The binder covers a largely helical surface of a DUF3800 domain-containing protein from Nocardiaceae, where alanine-rich patches lie beside acidic side chains. The binder is a nanobody, and numbering is sequential along each chain. All structures and binding outcomes here are computed predictions, not measurements.

Target: MHAFADESRRGDYLVCAATIAPADLTEARKALKALRAPKAARIHMSHDSRRAHEIIRGVVALDVRAHLYVARLHGRPERHARDEALAAMVTDLDTMGVRQLWLESCDQDRQDRHVIRAALMASSGPGFPFRHALPTSEPMLWVPDVIAWAWGKRGHYRKAVADLVEVHTLP

Starting binder: QVQLQESGGGLVEAGGSLRLSCLGSGLISSLLIAGWFRQAPGKEREFVASILRGGGTTNYADSVKGRFTISRDNAKNTVYLQMSSLKPEDTAVYYCAGADSNGNEVWGQGTQVTVSS

At the start, binder L32, L52 and T57 rest on the helix running from target D83 to A88, while binder I33, F47, S50 and A99 cover target A118 to S124. Each design mutates the running best, initially this sequence.

## Design 1

Mutating I to W at position 33 and G to S at position 54 is predicted to make a far looser binder. Beforehand, I33 in CDR1 lies against target A118 and A122, and G54 in CDR2 grazes target E84. The variant cannot be placed reliably, so crowding by tryptophan is only a possibility.

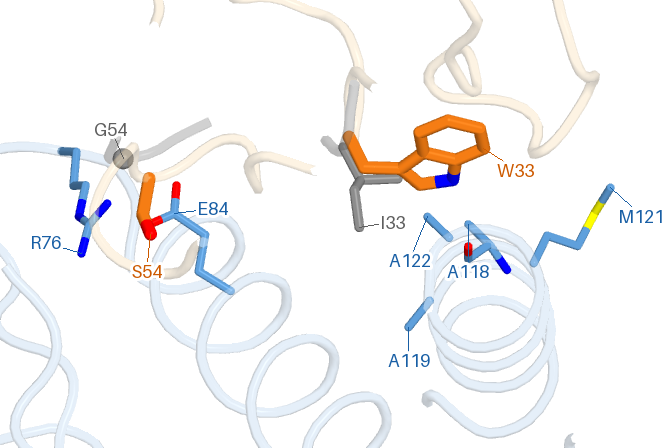
I to W at position 33 and G to S at position 54, overlaid on the earlier pose, with old side chains gray, new ones orange and target residues, including E84, A118 and A122, blue. Here and below, any dashes link polar atoms that lie close in one sampled model; only those that persist from model to model count as bonds in the text.

## Design 2

With G to S at position 54 and N to Y at position 102, the binder is predicted to outbind the running best. The serine gains a hydrogen bond to target E84 and contact with P171. In CDR3, position 102 loses a backbone hydrogen bond to target H114, and the tyrosine only brushes R79 and H114. Neither mutation is tested alone, and both carry forward.

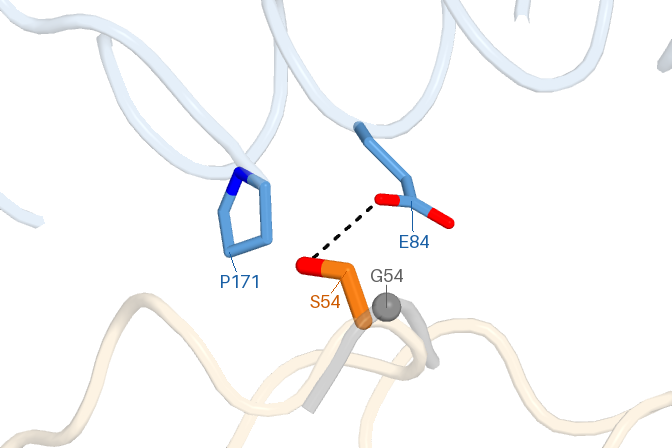
G to S at position 54, with target E84 and P171.

## Design 3

For L to N at position 32, S to I at position 101 and Y to K at position 102, the computed verdict is a greatly impaired binder. No dependable pose emerges. Plausibly, asparagine cannot replace leucine's nonpolar contact with target A87 and V115, and isoleucine lacks the hydroxyl that bonds to target D83.

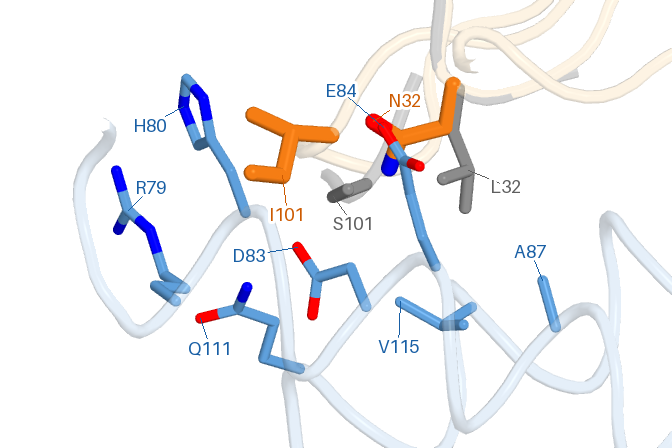
L to N at position 32 and S to I at position 101, overlaid on the earlier pose, with target D83, A87 and V115.

## Design 4

After A to V at position 34, the modelled grip is tighter, and the mutation is kept. Neither residue at this CDR1 position touches the target steadily, so the contacts do not explain the gain.

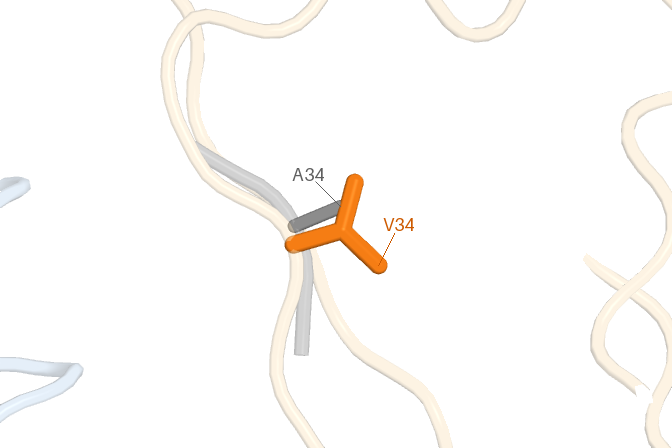
A to V at position 34, with no target residue close enough to draw.

## Design 5

In silico, G to L at position 56 with Y to A at position 102 should sharply lower affinity. Binder G56 only skims target P171, and Y102 skims target R79, Q111 and H114. These light contacts explain little, and the variant's placement is uncertain. CDR2 may need glycine's backbone freedom.

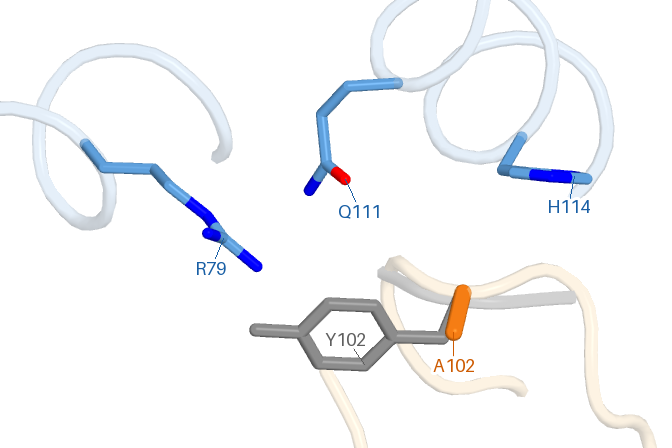
Y to A at position 102, with target R79, Q111 and H114.

## Design 6

Combining L to K at position 32, G to L at position 56 and G to H at position 103 is predicted to loosen binding greatly. No reliable complex results. Lysine would bring charge near target D83 and E84, but also against nonpolar A87 and V115. The cost could equally come from replacing either loop glycine.

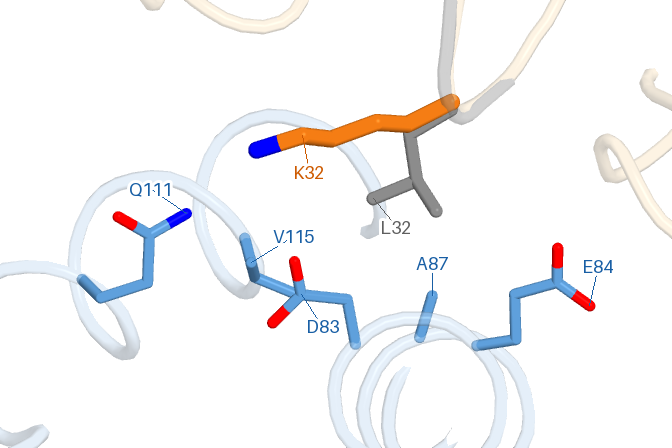
L to K at position 32, overlaid on the earlier pose, with target D83, E84, A87 and V115.

## Design 7

With I to L at position 28, the binder is expected to roughly match the running best, which stays unchanged. Neither isomer makes lasting contact from this CDR1 position, consistent with a neutral exchange.

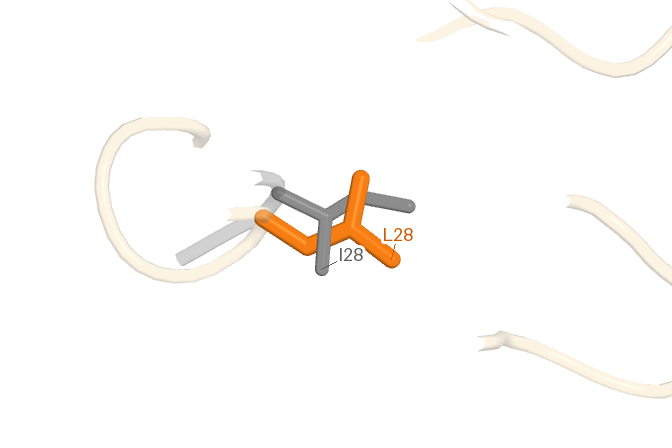
I to L at position 28, with no target residue close enough to draw.

## Design 8

For S to Y at position 50, the prediction is a severely impaired binder. The CDR2 serine's hydrogen bond to the backbone of target A122 gives way to one with T91. Binder R53 loses its salt bridge to target E84, and binder L32 and L52 lose target A87 and A88, respectively. Despite some new contacts, the ring appears to unseat its neighbours.

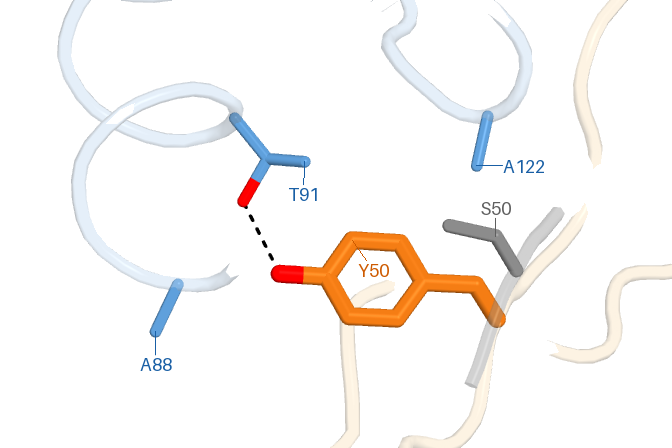
S to Y at position 50, with target A88, T91 and A122.

## Design 9

After S to L at position 54, the computed grip is looser. Leucine gives up the hydrogen bond to target E84 and the contact with P171, merely grazing R76 and E84. This suggests that a small hydrogen-bond donor suits the carboxylate.

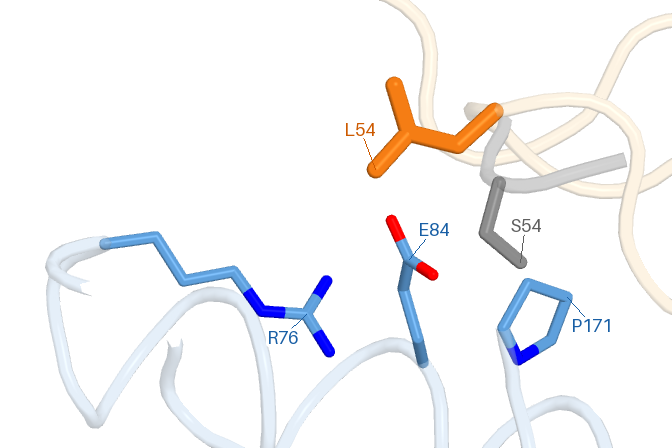
S to L at position 54, with target R76, E84 and P171.

## Design 10

In silico, T to W at position 57, A to W at position 99 and S to N at position 101 should together raise affinity. All three carry forward. Where threonine meets only target A88, binder W57 also spreads over Y69, D92, H168 and L170 and hydrogen-bonds to T91. Binder W99 reaches target M121 as well as A118, and N101 keeps the bond to target D83 while packing against it. The added burial may outweigh the loss of binder R53's salt bridge.

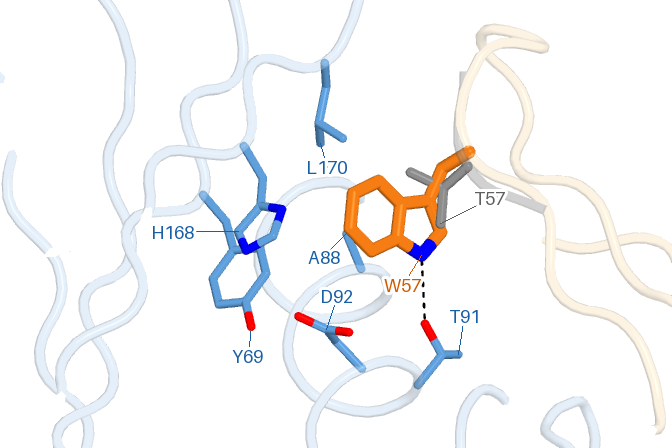
T to W at position 57, with target Y69, A88, T91, D92, H168 and L170.

## Design 11

Mutating S to V at position 50, W to Y at position 57 and N to Y at position 101 is predicted to give a much looser binder. Valine cannot hydrogen-bond to the target A122 backbone. Binder Y57 bonds to target D92 but loses Y69, T91 and H168, while binder Y101 contacts target H80 and D83 without the former hydrogen bond. Any of these losses may contribute.

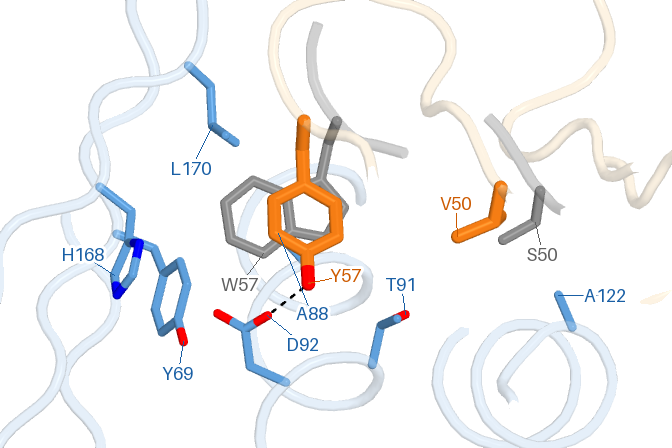
W to Y at position 57 and S to V at position 50, with target Y69, T91, D92 and A122.

## Design 12

With L to Y at position 52, R to Y at position 53 and G to K at position 103, the modelled binder falls far short of the running best. Binder Y52 keeps leucine's contacts and adds hydrogen bonds to target T91 and the A87 backbone. Position 53 loses its bond to target H80, and position 103 remains peripheral. The contacts do not account for so large a drop.

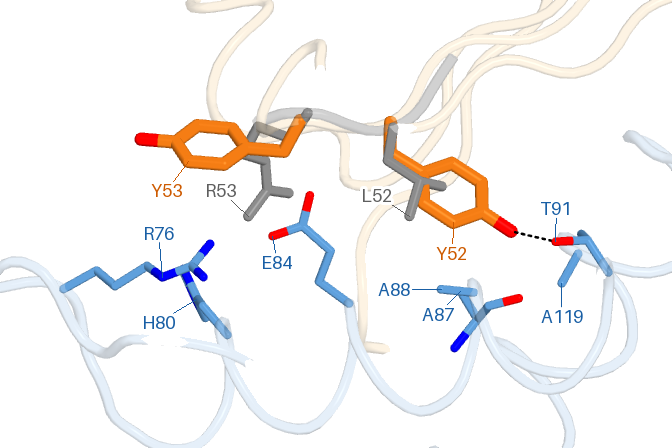
L to Y at position 52 and R to Y at position 53, with target H80, E84, A87 and T91.

## Design 13

For I to L at position 33, N to Y at position 59 and G to P at position 103, the computed verdict is strongly impaired binding. The pose is unresolved. Possible causes include a poorer fit on target A118 and A119, loss of binder N59's hydrogen bond to target T91, and proline constraining CDR3.

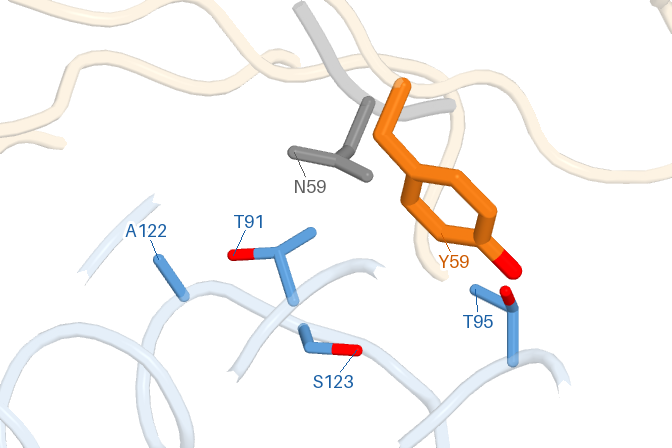
N to Y at position 59, with target T91, T95, A122 and S123.

## Design 14

After W to L at position 57, the predicted grip is far looser. Leucine retains only target A88 from tryptophan's broad footprint, and both positions 57 and 59 lose their hydrogen bonds to target T91. This isolated mutation suggests that hydrophobicity cannot substitute for the indole's reach and NH donor.

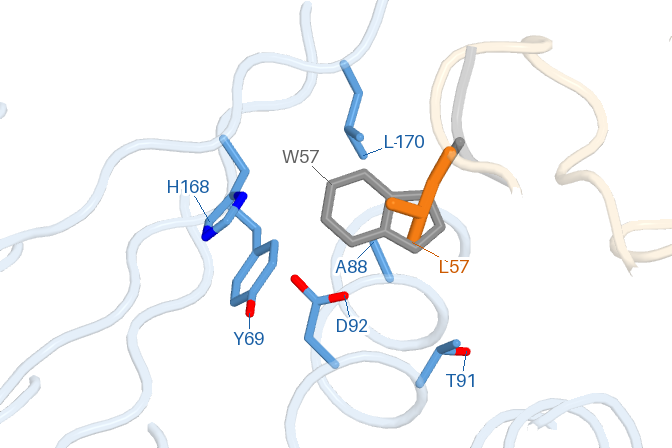
W to L at position 57, with target Y69, A88, T91 and L170.

## Design 15

In silico, L to I at position 32, L to M at position 52 and N to R at position 59 should greatly lower affinity. Isoleucine keeps target V115 but loses D83 and E84, while methionine preserves the existing contacts. Arginine trades the hydrogen bond to target T91 for a salt bridge with D92, which apparently does not compensate.

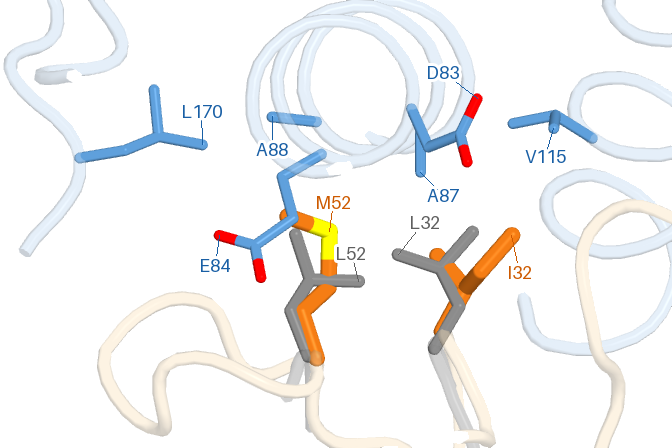
L to M at position 52 and L to I at position 32, with target D83, E84, A88 and V115.

## Design 16

Mutating R to H at position 53 is predicted to leave binding about the same, and arginine stays. Histidine loses the hydrogen bond to target H80, but binder Y102 gains one there, perhaps offsetting the loss.

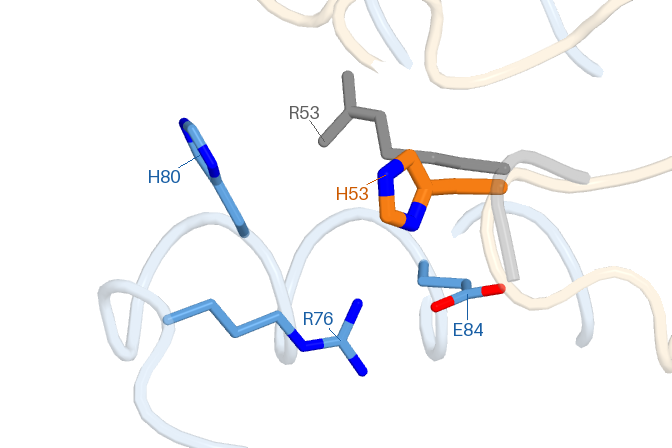
R to H at position 53, with target R76, H80 and E84.

## Design 17

With I to V at position 33, S to W at position 50 and Y to R at position 102, the binder is expected to underperform the running best by a wide margin. The model settles on no trustworthy pose. Bulk in place of the serine bonded to target A122 may be harmful, as in design 8, but is not isolated here.

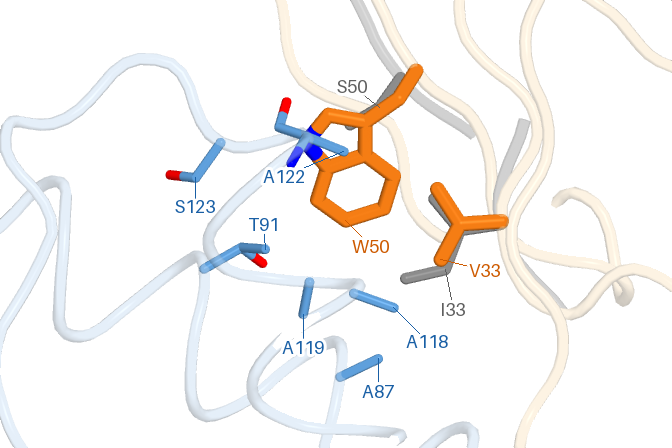
S to W at position 50 and I to V at position 33, with target T91, A118, A119 and A122.

## What the predictions favor

Design 10 is the overall best, with a confidently modelled interface and far better predicted binding than the start. It carries V34, S54, W57, W99, N101 and Y102.

Final binder: QVQLQESGGGLVEAGGSLRLSCLGSGLISSLLIVGWFRQAPGKEREFVASILRSGGWTNYADSVKGRFTISRDNAKNTVYLQMSSLKPEDTAVYYCAGWDNYGNEVWGQGTQVTVSS

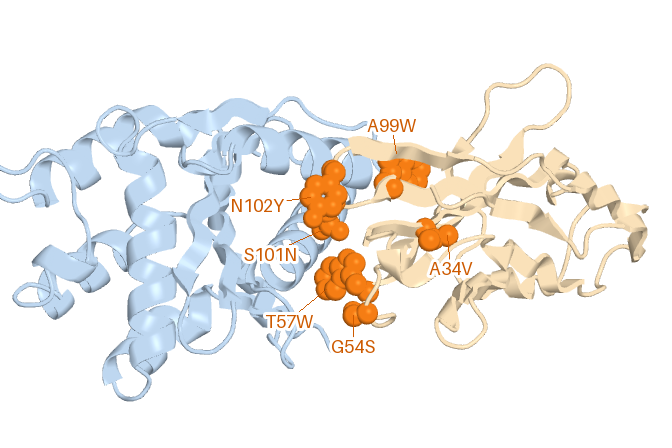
The final complex, with the target pale blue, the binder pale orange and side chains that differ from the start as orange spheres.

The predictions favor nonpolar cover for the alanine-rich helices: binder L32 and L52 around target E84, A87, A88 and V115, and binder I33, W99 and framework F37 and F47 along target A118 to S124. Polar contacts accompany this cover, with binder N59 bonding to target T91 and binder N101 to target D83.

Single mutations give the clearest guidance. They favor tryptophan at position 57 across target Y69, T91 and L170, small hydroxyl side chains at positions 50 and 54 for the target's A122 backbone and E84, and valine at position 34. Positions 28 and 53 tolerate the single exchanges tried. The predictions argue against bulk at 50, a nonpolar residue at 54 and a smaller one at 57. Replacing binder L32, I33, L52, G56, N59 or G103 also fares poorly, though these changes are seen only in combinations.